Mutations in an antibody Fv designed against a bacterial PC4 domain protein

The target is a protein from Bacillota that contains a transcriptional coactivator p15 (PC4) C-terminal domain. The site lies mostly on beta strands, where hydrophobic side chains sit among glutamates and lysines, and extends into nearby loops.

Target sequence: MAEIKYEIIEKIAVLSEKGNWTKEFNKVSWNNRPAKFDLRDWNHEEGKMGKGVTLSDEEARILKEALDKTL

Starting heavy and light variable domains: VH: QVQLVQSGAEVKKPGSSVKVSCKASGGTSSIFVIHWVRQAPGQGLEWMGIINIGSGEPYYNQRFKGRVTITADESTSTAYMELSSLRSEDTAVYYCARHKVLTRGYQILDVWGQGTLVTVSS VL: DIVMTQTPLSLSVTPGQPASISCRSSQSLVKKGFLTNLHWYLQKPGQSPQLLIYEVSKRFSGVPDRFSGSGSGTDFTLKISRVEAEDVGVYYCMQFRNLQATFGQGTKLEIK

The predicted pose of the binder on its target:
């Protein structure tokens, strides 16, 4: 399986931590593409990325509004 | 073990442009993130911008918008900073620095190039 | 756009005495869950800057424990418990947020 290239350009927030796993909100460049927002679990002891999703700027703006209205 | 080697000193006339290079080597990643920082004689550090060498996408200090162009060549692991419409106050040492994201998410400048003196004089 | 203001801009210290440098941000850098990218760099005479302290209070590898950082909100401090001759240079605080960085003006430390 081809290796996925990524570079975390900015770590923004740690939303939670459970053991060696953190749920993080970051700005990440995937496969040499411009960076997007990324909500993902990470295992820092093993250097593993977990499951997550990317968000465009527009998706992040909509999410912000939804959270503001619900929380 | 990452090293950043910059191009040599330059003397430029007002109104011209300068392009400084920064070659990265020795990293464990195929992708480097590079900041550009300048320092006028006797003055403090001034941040100019950042680029991901892999994507080629730059982000600029708004103060330099329109005069600075930051680019990269992934094949040579080299970042470039070009400053146009030079003025005497652009005389400075120009540094590149490696942006490293530590495991717990801190974004530091852990390796710096040796600096490139750019002198702007008539 | 976050402005970083350092005080003092220079200080002269007798060897073995403490030193303290303040850095104030125009906006709070601290928020629950968010990373606080407030770092301290030292530029020794004739050298490129080098990292001393990251995330307010964490010493970078190889930095002596006489260096310490503290602070919260908008107010941050670098302390040197016993100044040594090799500590001369210019100290900068720096913040990074939203793909933007700013440095303080610098604090020049000299030995009396």

Numbering is sequential along each chain, and residues called heavy or light belong to the antibody. All structures and outcomes here are model predictions, so experiments might show different effects on binding.

What happens when heavy Q107R puts a positive charge in CDR-H3? The variant is far inferior to the start by the score. Heavy Gln107 rests against target Glu10 and Lys11 and hydrogen bonds to the Lys11 backbone. With arginine, the complex cannot be modelled reliably, so poor fit or repulsion from the lysine is only a guess. Glutamine stays.

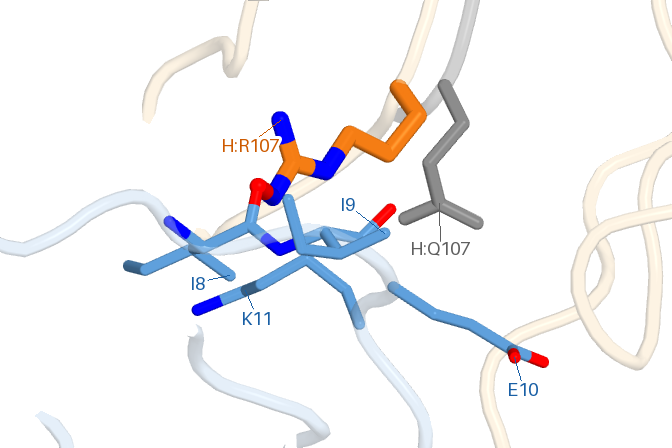
Heavy Q107R, with the old side chain in gray, the new one in orange, and target Ile8, Ile9, Glu10 and Lys11 in blue. Only one of the repeated predictions is pictured each time, with dashes for its possible hydrogen bonds; only those that persist from model to model count as bonds in the text.

What about removing the ring next door, with heavy Y106G? This outperforms the start in silico and becomes the best design so far. The tyrosine has no stable contact, and glycine only grazes target Lys11. However, the heavy Leu102 backbone gains a hydrogen bond to that lysine, and heavy Arg104 trades its salt bridge with target Glu17 for packing against target His44. Glycine may let the loop settle more favorably, even though heavy Val33 and Asn52 each lose a contact.

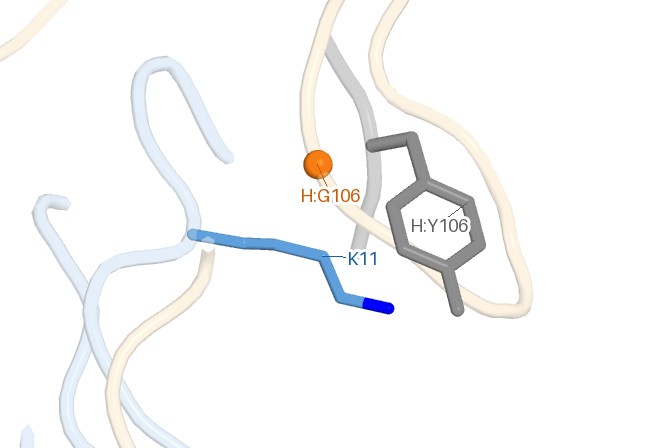
Heavy Y106G beside target Lys11.

Does adding a hydroxyl in CDR-L3, with light F96Y, matter? By the score, it is a tie with the best design so far. Either ring lies against target Glu10, suggesting that the hydroxyl adds little. The heavy chain gains contacts with target Ser29 and Lys11 without evident benefit, and phenylalanine is kept.

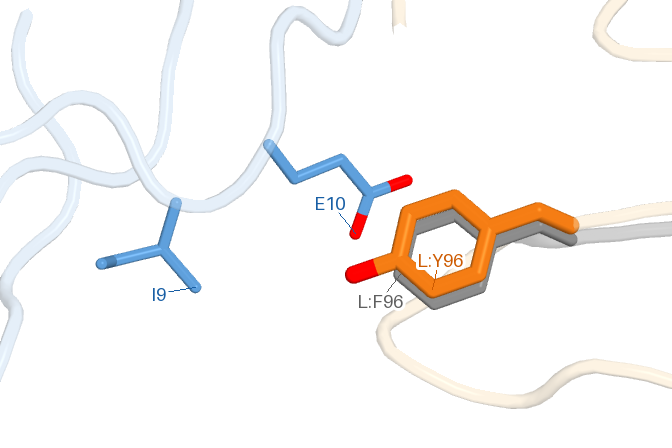
Light F96Y with target Ile9 and Glu10.

How does heavy I31P+S55I fare, changing CDR-H1 and CDR-H2 together? It underperforms badly in silico and is dropped. Heavy Ile31 leans on target Lys5, whereas proline only brushes target Glu7. Isoleucine at heavy 55 keeps the contact with target Asn32 and adds Ser29, but heavy Asn52 shifts from target Ile9 to Glu7, and heavy Glu57 and Glu74 lose hydrogen bonds. Either proline's rigidity or the new bulk could be responsible.

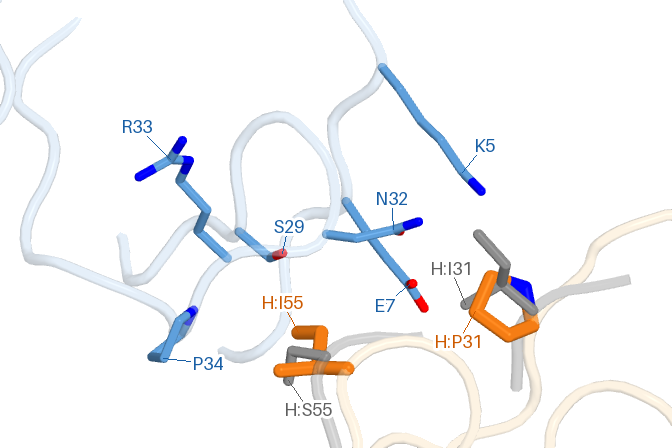
Heavy I31P+S55I with target Lys5, Glu7, Ser29 and Asn32 to Pro34.

And heavy I31D + light R97K? This pair is also far inferior by the score, and neither mutation is kept. Aspartate gives up the packing on target Lys5 and sits at the edge of target Glu7, where another acid may be unwelcome. Light 97, in CDR-L3, hardly reaches target Glu10 as arginine or lysine. The aspartate is the likelier cause, but the pair cannot establish that.

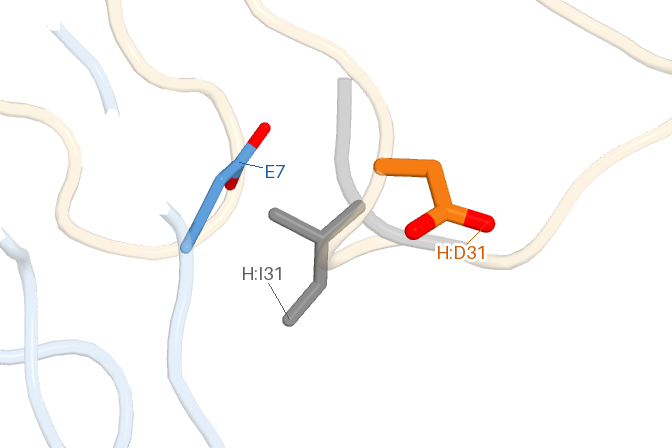
Heavy I31D near target Glu7, with the old binder laid onto the new pose.

What does a methyl group do in CDR-H2, with heavy G54A? The result is about level in silico. Both residues make only glancing contact with target Asn32. Heavy Glu74 loses its hydrogen bond to that asparagine while heavy Arg104 regains its salt bridge, so the shifts may offset each other. Glycine remains.

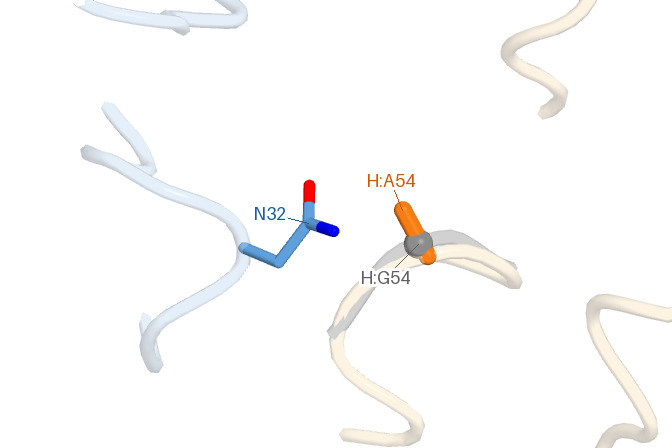
Heavy G54A beside target Asn32.

Suppose light L35W enlarges a side chain in CDR-L1: what follows? The variant is superior by the score and is carried forward. Leucine packs against target Lys11 and Ile12 and pairs with Ile12 backbone to backbone. Tryptophan preserves all of this and also reaches target Val14, while heavy Thr103 picks up target His44. The broad indole ring plausibly covers more of the strand's nonpolar surface.

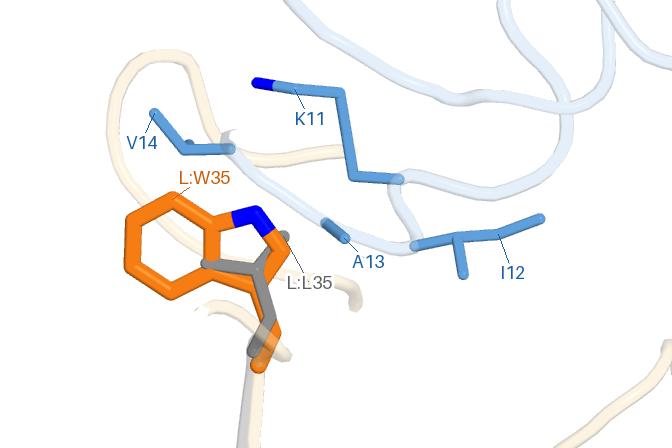
Light L35W with target Lys11, Ile12, Ala13 and Val14.

What comes of replacing two glycines, in heavy G106Y + light G33A? In silico, it underperforms the best design so far by a wide margin. The returning tyrosine finds no lasting contact, and the bond from heavy Leu102 to target Lys11 disappears. Light Ala33 keeps glycine's backbone hydrogen bond with target Val14, so the contacts show no fault there. Both glycines stay.

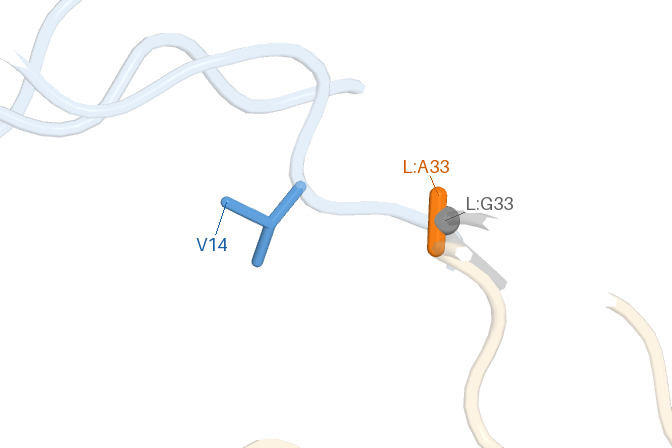
Light G33A beside target Val14.

How about an aromatic ring in CDR-H3, with heavy L102F? The score is essentially unchanged, and leucine is retained. Its backbone hydrogen bond to target Lys11 gives way to a faint touch from phenylalanine. That bond therefore seems dispensable, and is unlikely to explain the effects at heavy 106 by itself.

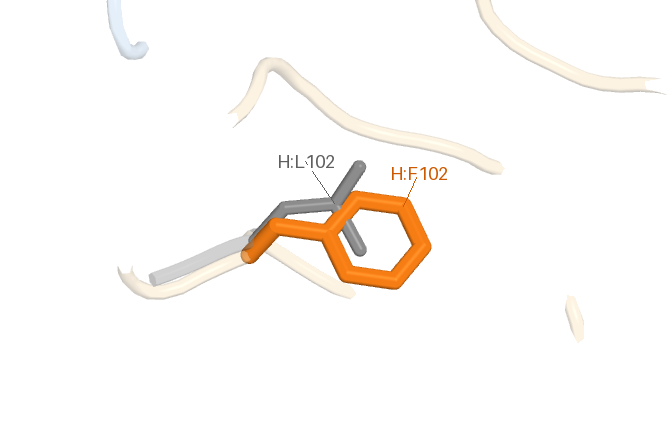
Heavy L102F, with no target residue close enough to be drawn.

Does one more carbon at the neighboring position, heavy V101L, make a difference? The two designs perform alike in silico. Valine touches target Ile8, Ile9 and Lys11, and leucine keeps Ile8 and Lys11. This patch appears to accept either aliphatic side chain, and valine stays.

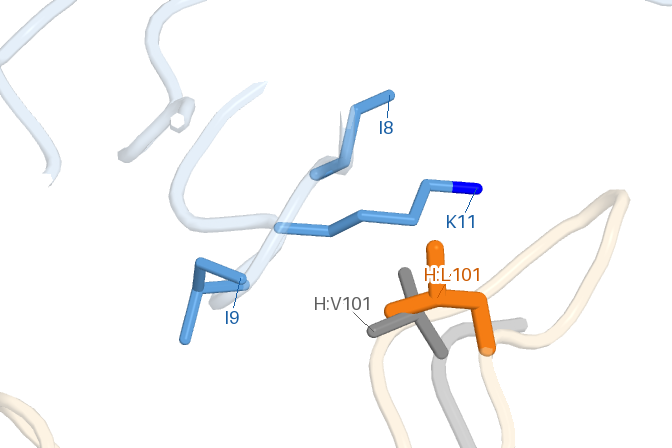
Heavy V101L with target Ile8, Ile9 and Lys11.

What does heavy G106Y do alone? It is inferior by the score, so glycine is kept. Again the tyrosine has no stable partner and heavy Leu102 loses its bond to target Lys11, and contacts gained in CDR-H1 and CDR-H2 do not compensate. This fits a loop that prefers glycine's small size or flexibility. The drop is larger when light G33A is included, suggesting that the alanine carries its own cost in that pair.

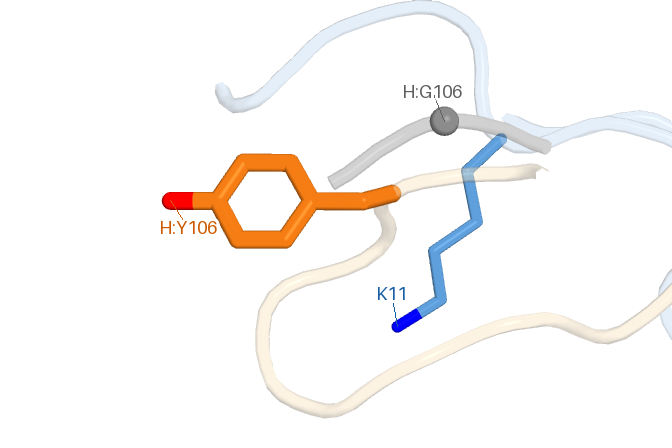
Heavy G106Y beside target Lys11.

What if CDR-H1 becomes more polar, with heavy I31T+F32N? This variant outperforms the best design so far in silico and takes its place. Threonine gives up the isoleucine's packing, which at this stage is against target Glu7. Heavy Asn32, however, hydrogen bonds to that glutamate, where phenylalanine has no steady contact, and heavy Val33 now rests on it too. An amide donor suits a carboxylate and may explain the gain, although neither mutation is tested alone.

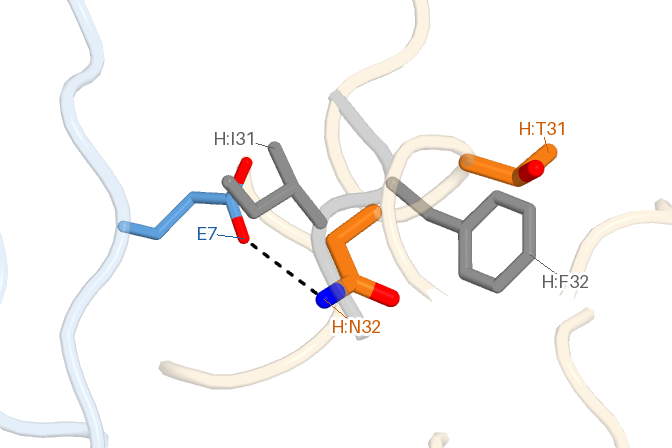
Heavy I31T+F32N near target Glu7, with the old binder laid onto the new pose.

What is the effect of removing an acid from CDR-H2, with heavy E57G? The variant underperforms in silico and is set aside. Heavy Glu57 lies against target Pro34 and hydrogen bonds to the backbone of target Ala35, and glycine does neither. Heavy Tyr59 takes over the bond to Ala35, but apparently cannot make up for the lost packing and for contacts lost by heavy Glu74 and Thr103.

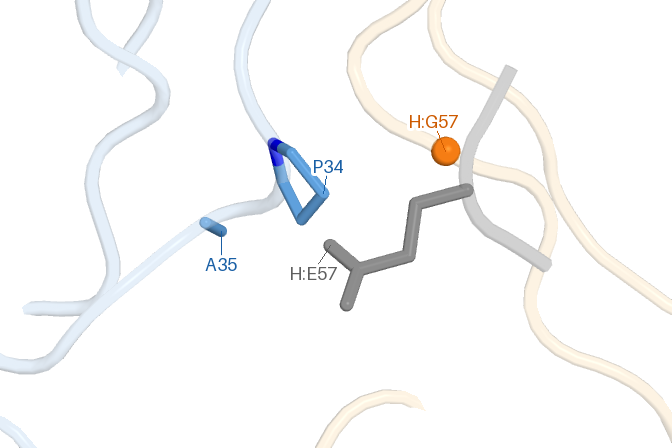
Heavy E57G with target Pro34 and Ala35.

How does a negative charge fare in CDR-H3, with heavy Q107D? By the score it is inferior, and glutamine remains. Aspartate keeps the packing on target Glu10 and the hydrogen bond to the target Lys11 backbone, but brings its charge close to Glu10. Since arginine also loses here, a neutral amide seems the better match for these oppositely charged neighbors.

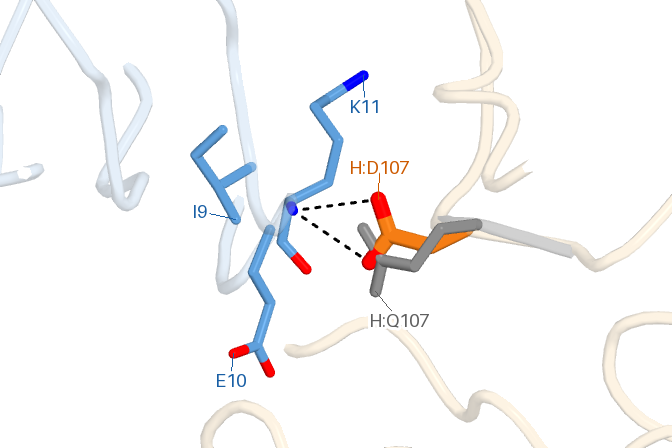
Heavy Q107D with target Ile9, Glu10 and Lys11.

Where does a larger side chain in CDR-L3, light L99Y, lead? It underperforms severely in silico, so leucine stays. Tyrosine retains the packing against target Ile9 and the backbone hydrogen bond to target Glu10, and adds contact with target Lys27. Yet heavy Val33, Asn52 and Ser55 all lose their packing. The ring may push the target away from the heavy chain, so that a local gain costs contacts elsewhere.

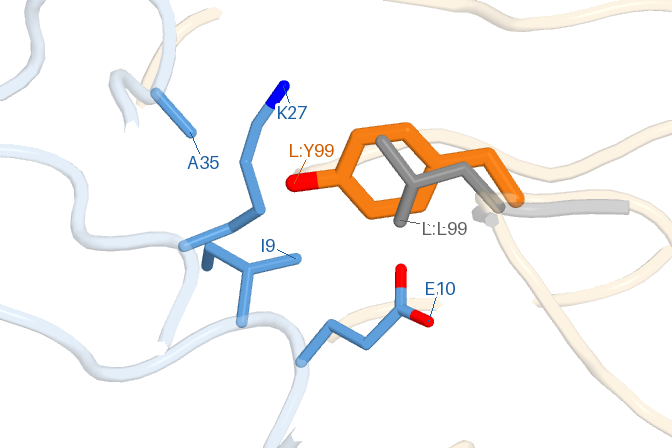
Light L99Y with target Ile9, Glu10, Lys27 and Ala35.

What happens in CDR-H2 with heavy G54E? The variant is far inferior by the score and is discarded. In the best design so far, the heavy Gly54 backbone hydrogen bonds to target Asn32. Glutamate loses that bond and sits near target Glu7, while heavy Glu74 and light Leu99 also lose contacts. Because alanine is tolerated in an earlier variant, charge or length is a likelier problem than the loss of glycine itself.

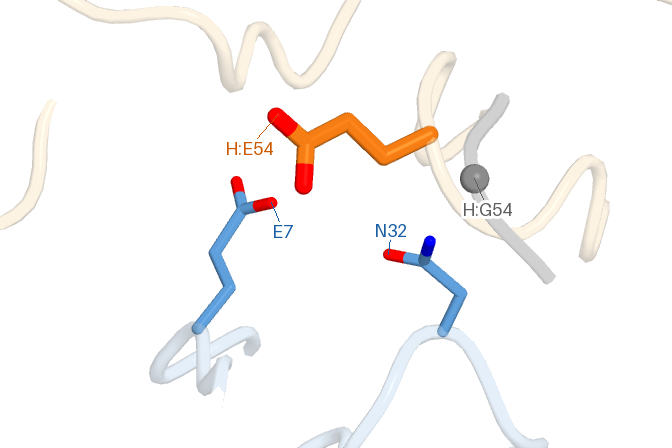
Heavy G54E with target Glu7 and Asn32.

And if two charged residues change together, in heavy E57R+R104H? The pair underperforms in silico, and neither mutation is adopted. Arginine at heavy 57 only skims target Pro34 and lacks the bond to the target Ala35 backbone. Histidine at heavy 104, shorter and mostly neutral, gives up the salt bridge with target Glu17 and just grazes target Lys11. Either loss could matter.

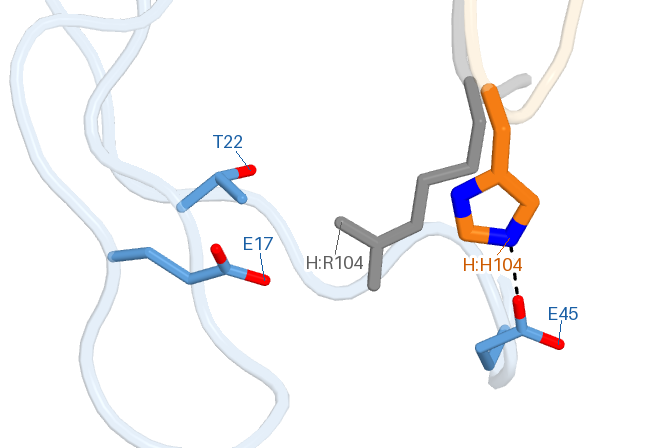
Heavy R104H with target Glu17, Thr22 and Glu45.

The best design overall carries heavy I31T+F32N+Y106G and light L35W. It is far superior to the start by the score, and its interface is predicted with confidence.

Its sequence: VH: QVQLVQSGAEVKKPGSSVKVSCKASGGTSSTNVIHWVRQAPGQGLEWMGIINIGSGEPYYNQRFKGRVTITADESTSTAYMELSSLRSEDTAVYYCARHKVLTRGGQILDVWGQGTLVTVSS VL: DIVMTQTPLSLSVTPGQPASISCRSSQSLVKKGFWTNLHWYLQKPGQSPQLLIYEVSKRFSGVPDRFSGSGSGTDFTLKISRVEAEDVGVYYCMQFRNLQATFGQGTKLEIK

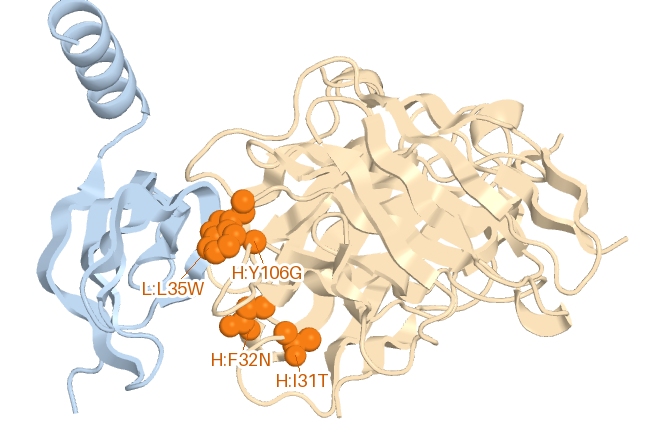
The whole final complex, with the target in pale blue, the binder in pale orange and side chains that differ from the start as orange spheres.

What, then, does this target want from a binder? The predictions favor a hold on the stretch from target Glu7 to Val14 that combines backbone hydrogen bonds with nonpolar cover. Heavy His99 and Gln107 and light Gly33 and Trp35 bond to its backbone. The cover comes from a large aromatic at light 35, rings at light 34 and 96, leucine at light 99 and valine or leucine at heavy 101. Glycine is favored at heavy 106, probably for the shape of the loop.

Around that core, the predictions favor matched polar groups: heavy Thr31 with Asn32 near target Glu7, a neutral amide at heavy 107, and glutamate at heavy 57 for target Pro34 and Ala35. The best design also keeps salt bridges from heavy Glu74 to target Lys5 and from heavy Arg104 to target Glu17, though neither is tested alone. The predictions disfavor acids close to target Glu7 or Glu10, arginine at heavy 107, tyrosine at heavy 106 or light 99, the heavy I31P+S55I pair, and probably alanine at light 33.